# Designing a nanobody against a cyanobacterial serine acetyltransferase

The target is serine acetyltransferase from Cyanophyceae, an enzyme of cysteine biosynthesis; the sequence used may be one domain of it. The site spans a helical patch near the start of the chain and a surface of loops and strands that mixes small hydrophobic side chains with basic ones. All structures and effects on binding here come from computer prediction, not from laboratory measurement.

Target sequence: MRNALKKTLQLITLPLLLPFLVSNQRSVIFSDVRRWSNIYNLTNQNDLNNLLYLLLQKEFRSLYYYRIHQGNLFGVIIATPLSFIFKKEENLYIWCKNIGSGLFIQHGFSTVISAKSVGDNCWINQQVTVGHNGVGNSPTIGNNVAIRAGAKVIGDIKIGDNVIIGANAVVVKDIPPNCVVVGVPAYIIKRDGIKVYEKLT

Starting binder, a 114-residue nanobody (VHH): QVQLVESGGGLVQVGGSLRLSCVVSGSGVDLDFIGWYRQAPGKRREMVADILGDSFIFYAGSVKGRFTISRDNAKKTSYLQMNNVKPEDTGVYYCRLEYRGLYWGQGTQVTVSS

Folding the sequences together gives this model.
């Protein structure tokens, strides 16, 4: 019964398949779909059906339109009029040239992702600012980075792989790989699985 | 390897209370970023309560004031205290851990009867 309602709702987003079908971004979009589907524990194993379901969600549509815009012109042209009907999250800004596969955006409101690059399988919560402190002074974010609610990651800094940035942390300096940071200004509470108390330098 | 096992689910009456437990095993594991998610029938798995660093705890609006997440790092166990439960709280409850990767438990069923 609930599968019938889910399938009916998926017909609503069916037009959004058109940009996908003509886009050269299909592989990375399916990688996103798989990551979001796993986090949501969707029992449907069909990537296409999961795509249509996820497109009901504004945060996913923001990422979807971003991916289409990174691709060929035909995908962009078809998606543009559709974006007036199927709106993205209004307070979610993705201003980054290169974002790896599997970005998960949880809640996503009041969030700016203005980075030089973001790696694979990152997780970004709401009220996050990844931004510059001047033209060209934007962060570089590694793989498997988690940026929790309210965190600020500002400036021409490098965030290493497997970093966790705790809620409301303010990061203005480089973070080595495999670290957990918290606080204002941020400091390291774990490095390579070992509890520490270290300032960032 | 990291493993999470939930327990404490079951049948509870509307307005009642239930306490869920998540025991985490694995070499060197800690619970600094542990949370609880739930999946109602036919719906996606959604956040219920998350610890997102030190003292920052976030709750879904539908459970704020009724549910409390806690953790005991020494026992490597997280708890979800569910008070004043409602029919919409029915679902499978999963613990989630961020520790050098993302880990999920197998889930425990909570059924709220009216």
């Amino acid at each position: 019964m609930r599968n019938a309602l889910k399938k009916t709702l998926q017909l609503i987003t069916l037009p959004l398949l058109l940009p996908f079908l003509v886009s050269n971004q299909r592989s990375v979009i399916f990688s996103d779909v798989r990551r979001w589907s796993n986090i949501y524990n969707l029992t449907n194993q069909n990537d296409l059906n999961n795509l249509l379901y996820l497109l009901l969600q504004k945060e996913f549509r923001s990422l979807y339109y971003y991916r289409i815009h990174q691709g060929n012109l035909f995908g962009v042209i078809i998606a543009t009029p559709l974006s007036f009907i199927f709106k993205k999250e209004e307070n979610l800004y993705i201003w980054c040239k290169n974002i790896g596969s599997g970005l998960f955006i949880q809640h996503g409101f009041s969030t700016v992702i203005s980075a030089k690059s973001v790696g694979d399988n990152c997780w970004i919560n709401q009220q996050v600012t990844v931004g510059h402190n001047g033209v060209g002074n934007s962060p570089t974010i590694g793989n498997n980075v988690a940026i929790r609610a309210g965190a600020k990651v500002i400036g021409d800094i490098k965030i290493g792989d497997n970093v966790i940035i705790g809620a409301n942390a303010v990061v203005v300096k480089d973070i080595p790989p495999n670290c957990v940071v918290v606080g204002v200004p941020a400091y390291i509470i774990k490095r390579d699985g070992i509890k520490v108390y270290e300032k960032l330098t | 390897q990291v493993q999470l096992v939930e327990s404490g689910g079951g049948l509870v009456q509307v307005g009642g209370s239930l306490r869920l437990s998540c025991v985490v095993s694995g070499s060197g594991v800690d619970l600094d970023f542990i949370g609880w998610y739930r999946q109602a029938p036919g719906k996606r798995r959604e956040m219920v309560a998350d610890i997102l660093g030190d003292s920052f705890i976030f709750y879904a609006g539908s459970v704020k004031g009724r549910f409390t997440i806690s953790r005991d790092n020494a026992k490597k166990t997280s708890y979800l205290q569910m008070n004043n439960v409602k029919p919409e709280d029915t679902g499978v409850y999963y613990c989630r851990l961020e520790y050098r990767g993302l880990y999920w438990g197998q889930g425990t069923q909570v059924t709220v009867s009216s």

Numbering runs sequentially along each chain and follows no antibody scheme. At the start, binder framework residues Gln39, Arg44, Arg45, Tyr94 and Trp104 gather around target Asn38 to Asn41. Binder Asp30 and Asp32 form salt bridges with target Lys190, and binder Glu98 pairs with target Arg148. Binder Phe33, Leu52 and Phe56 cover the region around target Ile164 and Ala167.

Each trial makes substitutions in the incumbent, the best binder design so far.

## Trial 1: leucine 102 to glycine

Grafting leucine 102 to glycine onto the starting design improves its predicted grip on the target. In CDR3, Leu102 rests against target Trp123, whereas glycine makes no lasting contact. Binder Arg96 now lies against Trp123, although it also nears the like-charged target Arg35, and binder Glu98 reaches target Ala146. Removing the leucine may let the rest of the loop settle closer. Gly102 is carried forward.

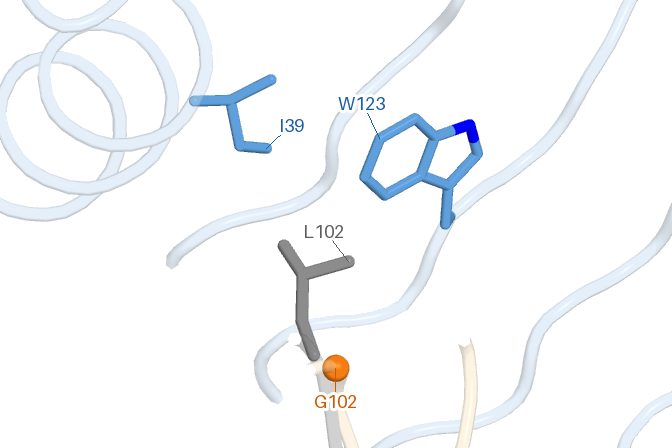
Leucine 102 to glycine beside target Ile39 and Trp123, with the old side chain in gray, the new one in orange and target residues in blue. These views use one predicted model apiece and draw its polar contacts as dashes; some don't hold up in repeat predictions, and the text doesn't count them.

## Trial 2: glycine 28 to tyrosine and glutamate 98 to glycine

Changing glycine 28 to tyrosine and glutamate 98 to glycine seems to hurt predicted binding badly. In the incumbent, Gly28 of CDR1 grazes target Gly193, while Glu98 of CDR3 forms a salt bridge with target Arg148 and lies against Ala146 and Ile164. The variant cannot be placed reliably on the target. Losing the charge pair and crowding CDR1 are both plausible causes, and neither substitution is kept.

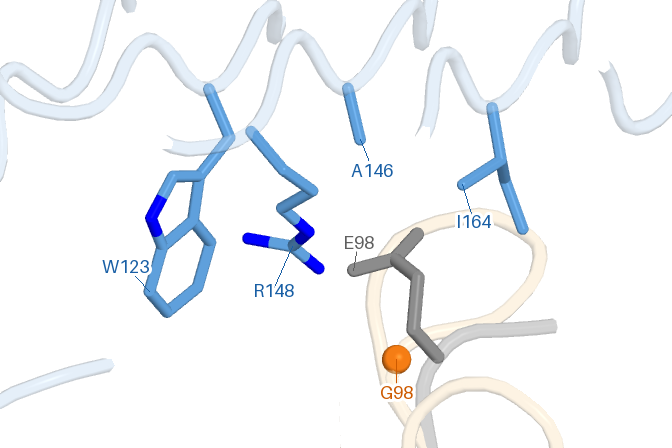
Glutamate 98 to glycine, overlaid on the earlier pose, with target Trp123, Ala146, Arg148 and Ile164.

## Trial 3: glycine 53 to methionine

The bottom line on glycine 53 to methionine is much poorer predicted binding. Gly53 in CDR2 just brushes target Ala167, and with methionine no dependable binding arrangement emerges. There may be no room for a long side chain, or the loop may need backbone angles that glycine adopts most easily. Gly53 stays.

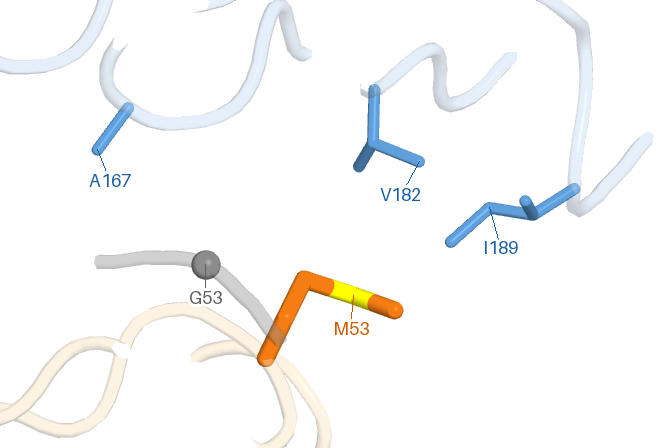
Glycine 53 to methionine, overlaid on the earlier pose, with target Ala167, Val182 and Ile189.

## Trial 4: serine 55 to glycine and glycine 102 to alanine

The mutant with serine 55 to glycine and glycine 102 to alanine is expected to bind about as well as the incumbent. Neither position, in CDR2 and CDR3 respectively, holds a consistent contact before or after. Elsewhere, binder Asp54 meets target Val182, binder Glu98 leaves target Ala146, and binder Arg96 is no longer near target Arg35. These small shifts apparently balance or matter little, and the incumbent stands.

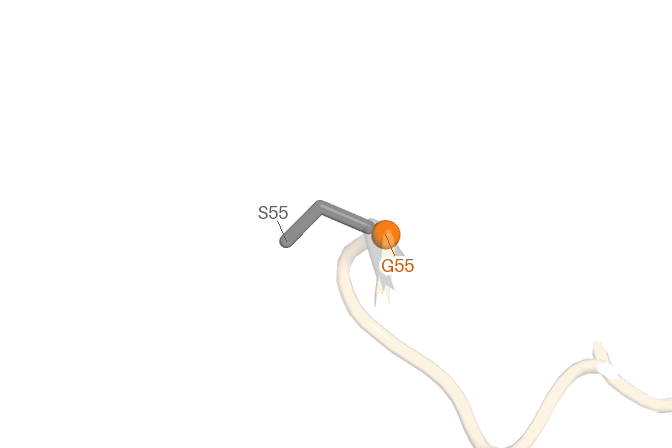
Serine 55 to glycine, with no target residue near enough to be drawn.

## Trial 5: leucine 52 to phenylalanine and phenylalanine 58 to leucine

Introduce leucine 52 to phenylalanine with phenylalanine 58 to leucine, and what you get is a decline in predicted binding. In CDR2, Leu52 leans on target Arg148 and makes a backbone-to-backbone hydrogen bond with target Ala167. Phe52 touches the same residues but lacks that bond, perhaps because the ring displaces the backbone. Phe58 rests on target His107, whereas the smaller Leu58 only skims target Gln126. Either loss could be responsible, and the pair is dropped.

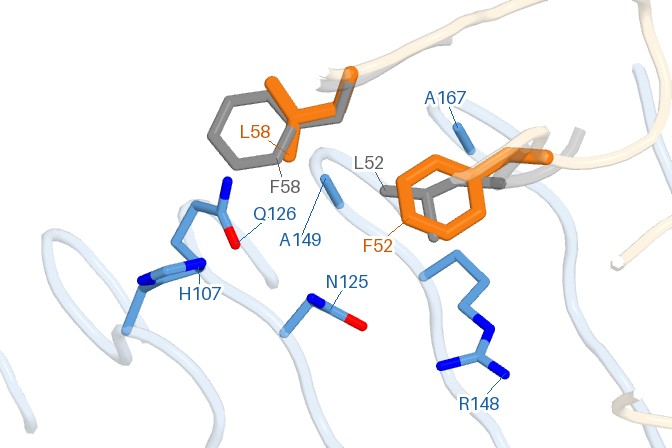
Leucine 52 to phenylalanine and phenylalanine 58 to leucine, with target His107, Gln126, Arg148 and Ala167.

## Trial 6: glutamate 98 to arginine and arginine 100 to histidine

Grafting glutamate 98 to arginine and arginine 100 to histidine onto the incumbent greatly loosens its modelled grip. Glu98 pairs with target Arg148, while Arg100, also in CDR3, makes only glancing contact with target Asn162, Asn178 and Asp192. The variant has no trustworthy placement. Putting a positive charge opposite Arg148 is the likelier cause, though the substitutions are not tested separately. Neither is adopted.

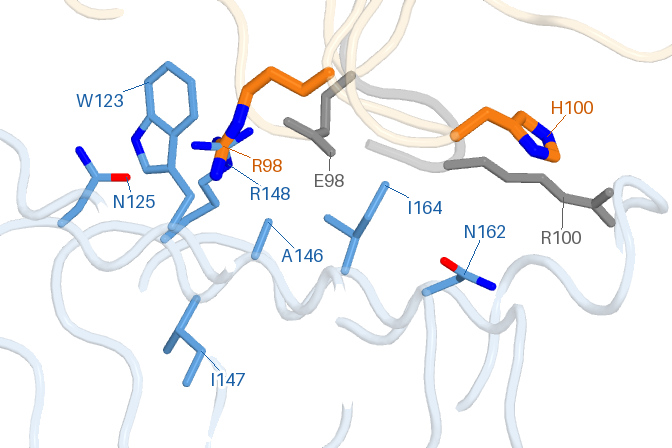
Glutamate 98 to arginine and arginine 100 to histidine, overlaid on the earlier pose, with target Trp123, Arg148, Asn162 and Ile164.

## Trial 7: phenylalanine 56 to glutamine

The phenylalanine 56 to glutamine change seems to help predicted binding. Phe56 in CDR2 simply lies against target Ala167. Glutamine preserves that contact and adds hydrogen bonds to the Ala167 backbone and to target Asn168, while binder Arg100 settles against target Asn162. An amide can satisfy polar groups that a phenyl ring can only cover, which probably explains the gain. Gln56 joins the incumbent.

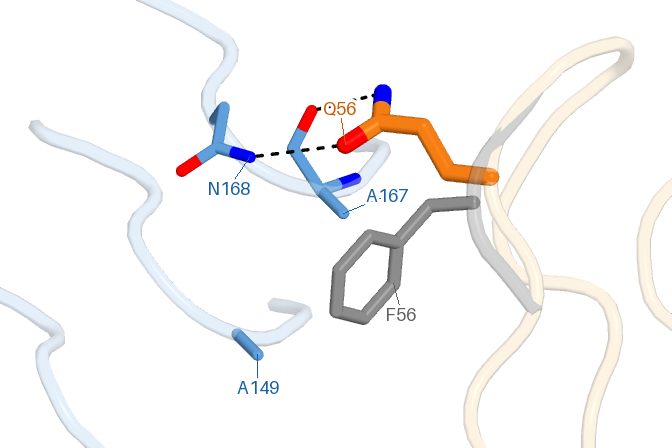
Phenylalanine 56 to glutamine, with target Ala149, Ala167 and Asn168.

## Trial 8: arginine 96 to valine and tyrosine 99 to phenylalanine

The bottom line on arginine 96 to valine with tyrosine 99 to phenylalanine is far poorer computed binding. In CDR3, Arg96 lies against target Trp123 despite the nearby positive charges of target Arg35 and Arg148; the short valine holds no contact. Position 99 goes from having no regular partner to grazing target Lys190.

Binder Gln56 also loses its hydrogen bond to target Ala167, and binder Glu98 and Arg100 leave target Ala146 and Asn162. New hydrogen bonds from binder Tyr37 and Arg100 to target Gln106 and the Asp192 backbone do not compensate. The packing of Arg96 may outweigh its charge penalty, but Phe99 could share the blame. Both substitutions are discarded.

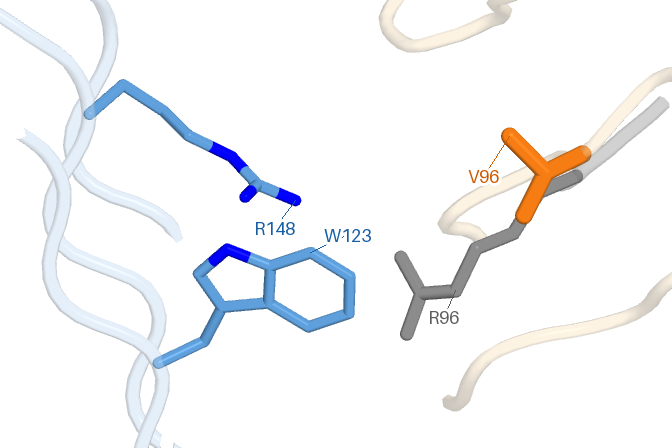
Arginine 96 to valine, with target Trp123 and Arg148.

## Trial 9: aspartate 54 to leucine and arginine 100 to asparagine

Introduce aspartate 54 to leucine with arginine 100 to asparagine, and predicted binding improves. Asp54 in CDR2 has no stable partner in the incumbent, whereas leucine reaches target Ile189, a hydrophobic strand residue. Asn100 gives up the arginine's contact with target Asn162. The new nonpolar contact is an appealing explanation, but neither substitution can be credited alone. Both are carried forward.

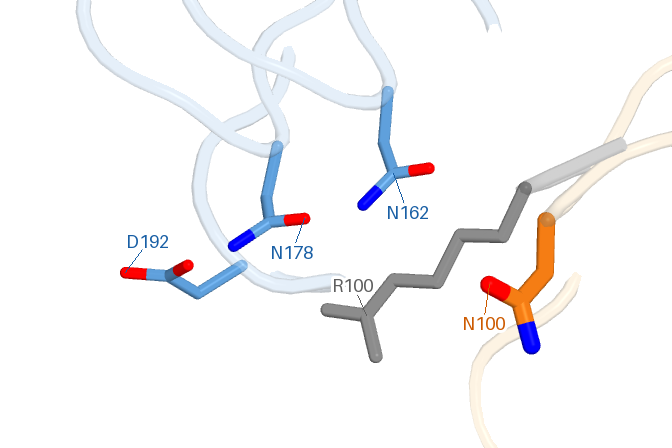
Arginine 100 to asparagine, with target Asn162, Asn178 and Asp192.

## Trial 10: glycine 28 to leucine

The glycine 28 to leucine mutant is predicted to bind far less avidly than the incumbent. Gly28 lightly touches target Lys190 and Gly193, and the leucine variant finds no convincing fit. As this substitution comes alone, it suggests that CDR1 needs the small size or flexibility of glycine, and that the tyrosine in trial 2 could have been harmful too. Gly28 is retained.

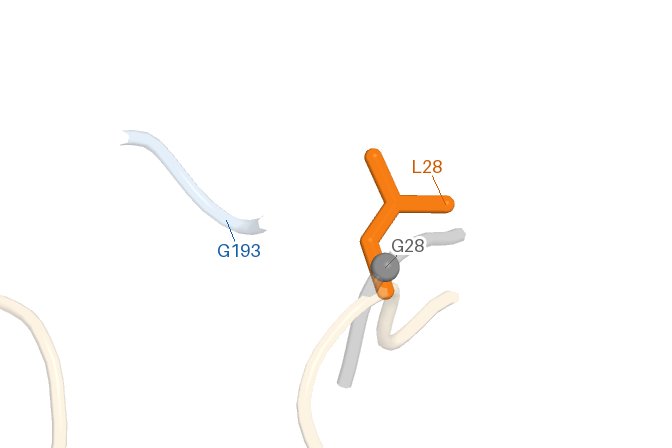
Glycine 28 to leucine, overlaid on the earlier pose, with target Gly193.

## Trial 11: aspartate 32 to serine

Grafting aspartate 32 to serine onto the incumbent sharply loosens its predicted grip. Although Asp32 in CDR1 pairs with target Lys190 in the starting design, by now it merely brushes target Ile189. That faint contact does not explain why the serine variant cannot be positioned with confidence. The aspartate may shape the loop or attract the basic surface from a distance. It stays.

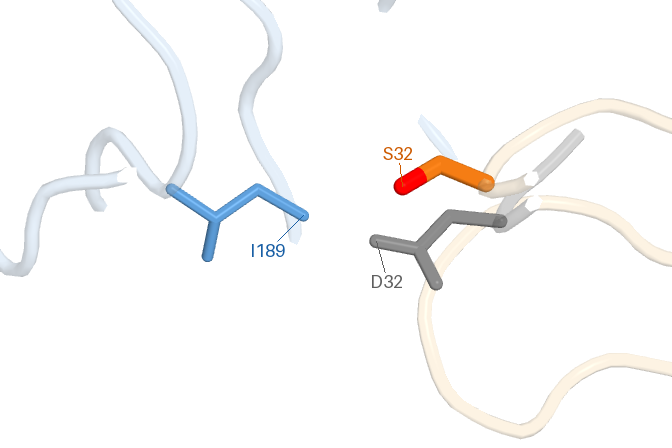
Aspartate 32 to serine, overlaid on the earlier pose, with target Ile189.

## Trial 12: aspartate 30 to leucine and arginine 96 to tryptophan

Changing aspartate 30 to leucine and arginine 96 to tryptophan seems to hurt modelled binding severely. Asp30 in CDR1 forms a salt bridge with target Lys190 and lies against Lys195, while binder Arg96 rests on target Trp123. No reliable complex is obtained for the variant. Leucine cannot pair with a lysine's charge, and a rigid indole may not fit where a flexible arginine does, so either could be at fault. The incumbent is unchanged.

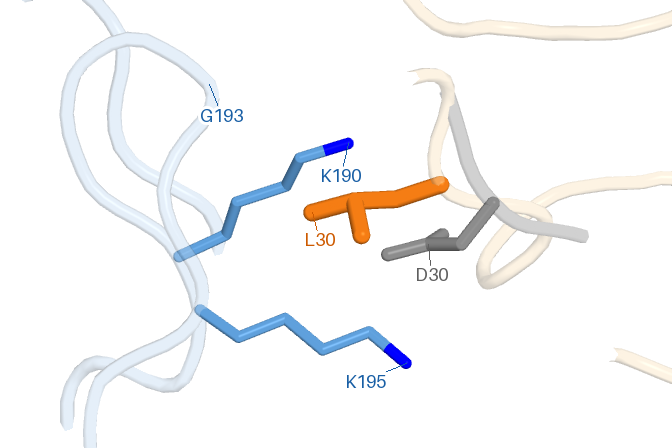
Aspartate 30 to leucine, overlaid on the earlier pose, with target Lys190, Gly193 and Lys195.

## Trial 13: glutamine 56 to phenylalanine

The bottom line on glutamine 56 to phenylalanine is much weaker predicted binding. The reversion removes the amide that hydrogen-bonds to target Ala167 and Asn168, and the binder's placement becomes uncertain. Earlier designs do dock with Phe56, so those bonds do not fully explain the size of the drop. The intervening substitutions at binder positions 54 and 100 may increase the reliance on Gln56, which is kept.

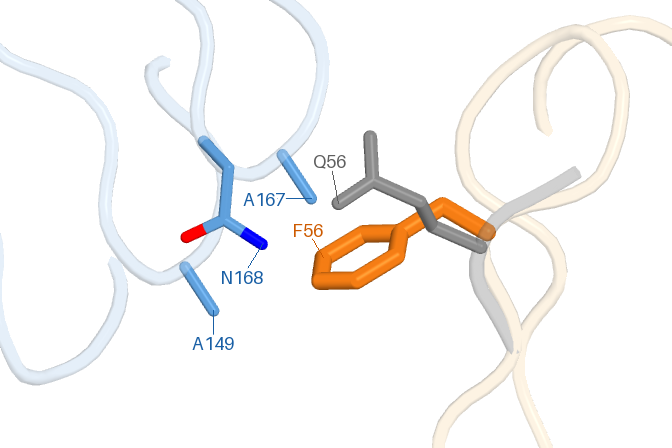
Glutamine 56 to phenylalanine, overlaid on the earlier pose, with target Ala149, Ala167 and Asn168.

## Trial 14: glutamine 56 to phenylalanine and phenylalanine 58 to histidine

The mutant with glutamine 56 to phenylalanine and phenylalanine 58 to histidine is expected to bind far less avidly than the incumbent. Besides losing the Gln56 amide, it puts a smaller, polar ring in place of Phe58, which now covers target Ala149 and Ala167. Again there is no credible fit. Phe56 alone has the same effect, so the trial shows only that histidine does not rescue it. Neither is kept.

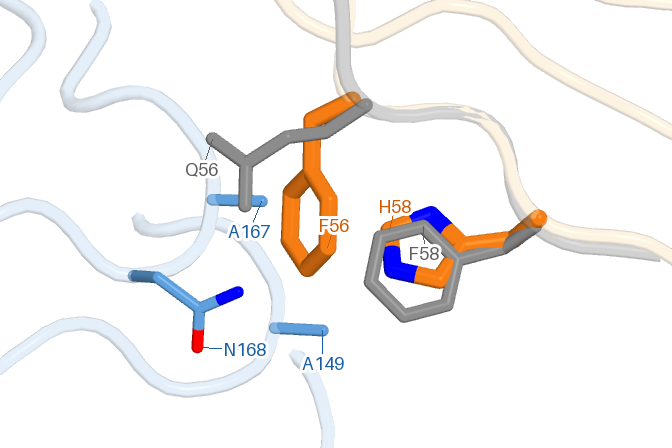
Glutamine 56 to phenylalanine and phenylalanine 58 to histidine, overlaid on the earlier pose, with target Ala149, Ala167 and Asn168.

## Trial 15: phenylalanine 58 to tyrosine

Introduce phenylalanine 58 to tyrosine and what you get is an improvement in computed binding. Phe58 contacts target Ala149 and Ala167, while tyrosine keeps only Ala149 and shows no new hydrogen bond. The contacts therefore do not account for the gain, though a hydroxyl may suit the polar surroundings. Tyr58 enters the incumbent.

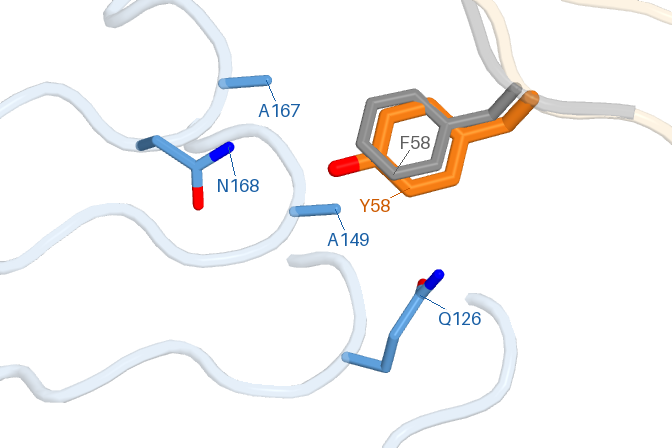
Phenylalanine 58 to tyrosine, with target Gln126, Ala149, Ala167 and Asn168.

## Trial 16: glutamine 56 to leucine

Grafting glutamine 56 to leucine onto the incumbent greatly weakens its predicted hold. Leucine still sits against target Ala167, but the hydrogen bond to that residue's backbone is gone, as are the bond and packing with target Asn168. Because leucine is close to glutamine in size, this supports the inference that the position needs polar bonding as well as bulk. Gln56 remains.

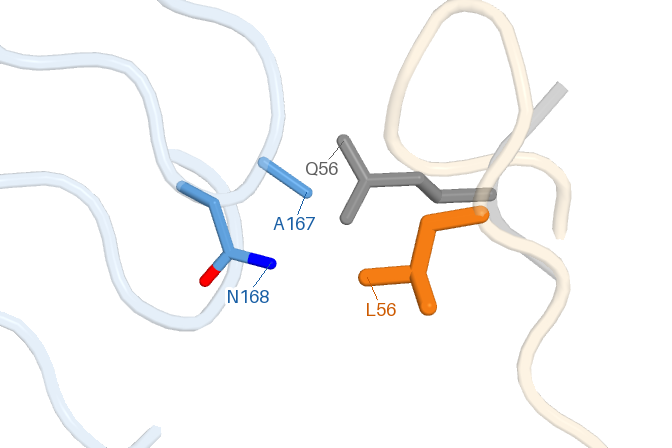
Glutamine 56 to leucine, with target Ala167 and Asn168.

## Trial 17: serine 55 to aspartate and glutamate 98 to aspartate

Changing serine 55 to aspartate and glutamate 98 to aspartate seems to help modelled binding. Position 55 still has no persistent contact. The shorter Asp98 keeps the salt bridge with target Arg148 but gives up packing against it, Ala146 and Ile164, suggesting that charge matters more here than length.

Elsewhere, binder Tyr58 gains contact with target Ala167 and a hydrogen bond to Asn168, and binder Arg44 closes against target Gln57. A slight reseating, or extra negative charge near a basic site, could underlie the gain. The substitutions are not separated, and both are carried forward.

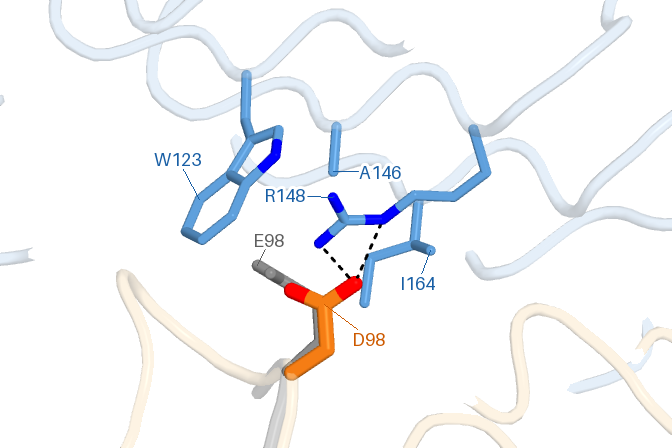
Glutamate 98 to aspartate, with target Trp123, Ala146, Arg148 and Ile164.

## Trial 18: aspartate 50 to glutamine

The bottom line on aspartate 50 to glutamine is far poorer predicted binding. Asp50 in CDR2 only grazes target Gln106, and glutamine makes similarly faint contact with Gln106 and Arg148. However, binder Tyr37 loses its hydrogen bond to target Gln106, and binder Arg44 its packing against target Gln57. The longer, neutral side chain may disturb the framework's seating or remove a charge that offsets nearby arginines. Asp50 stays.

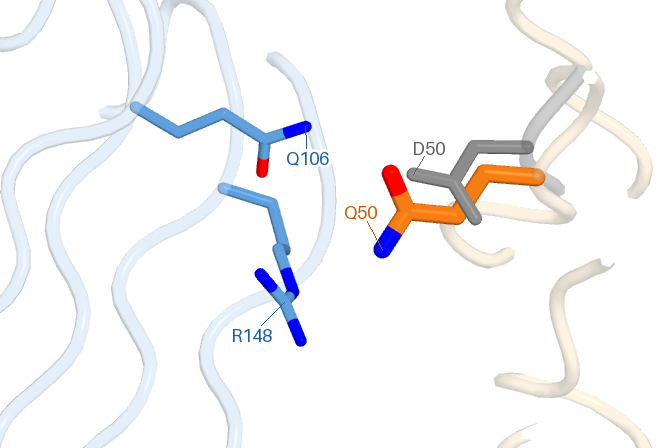
Aspartate 50 to glutamine, with target Gln106 and Arg148.

## The final design

The best design is the incumbent from trial 17, which is predicted to bind far better than the start and has a confidently modelled interface. It carries aspartate 54 to leucine, serine 55 to aspartate, phenylalanine 56 to glutamine, phenylalanine 58 to tyrosine, glutamate 98 to aspartate, arginine 100 to asparagine and leucine 102 to glycine.

Final sequence: QVQLVESGGGLVQVGGSLRLSCVVSGSGVDLDFIGWYRQAPGKRREMVADILGLDQIYYAGSVKGRFTISRDNAKKTSYLQMNNVKPEDTGVYYCRLDYNGGYWGQGTQVTVSS

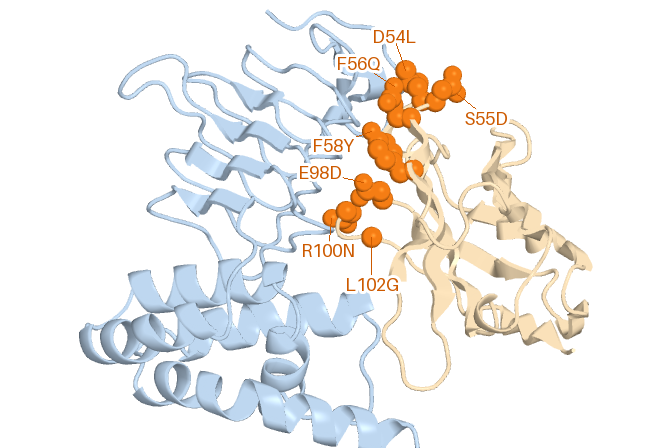
The whole final complex, with the target in pale blue, the binder in pale orange and the side chains that differ from the start as orange spheres.

## What this target wants from a binder

The predictions favor acidic side chains opposite the target's basic ones: binder Asp30 at target Lys190, and a carboxylate at binder position 98 facing target Arg148. Binder Asp32 and Asp50 also appear important despite their faint contacts.

In CDR2 they favor a hydrogen-bonding amide at 56 and tyrosine at 58, both beside target Ala167 and Asn168. Leucines fit at 52, against target Arg148, and at 54, which ends up on target Val182, though that evidence comes from paired substitutions. In CDR3 they favor glycine or perhaps alanine at 102, with binder Arg96 lying on target Trp123.

The rest of the modelled interface is untested. Binder Phe33 covers target Ile164, Gly166 and Val180, and binder Tyr37 bonds to target Gln106. Binder Gln39, Arg44, Arg45, Tyr94 and Trp104 hold the helical patch through hydrogen bonds and packing.

The predictions argue against bulky replacements for binder Gly28 or Gly53, hydrophobic residues at 56, and removing or reversing the negative charges that face the target.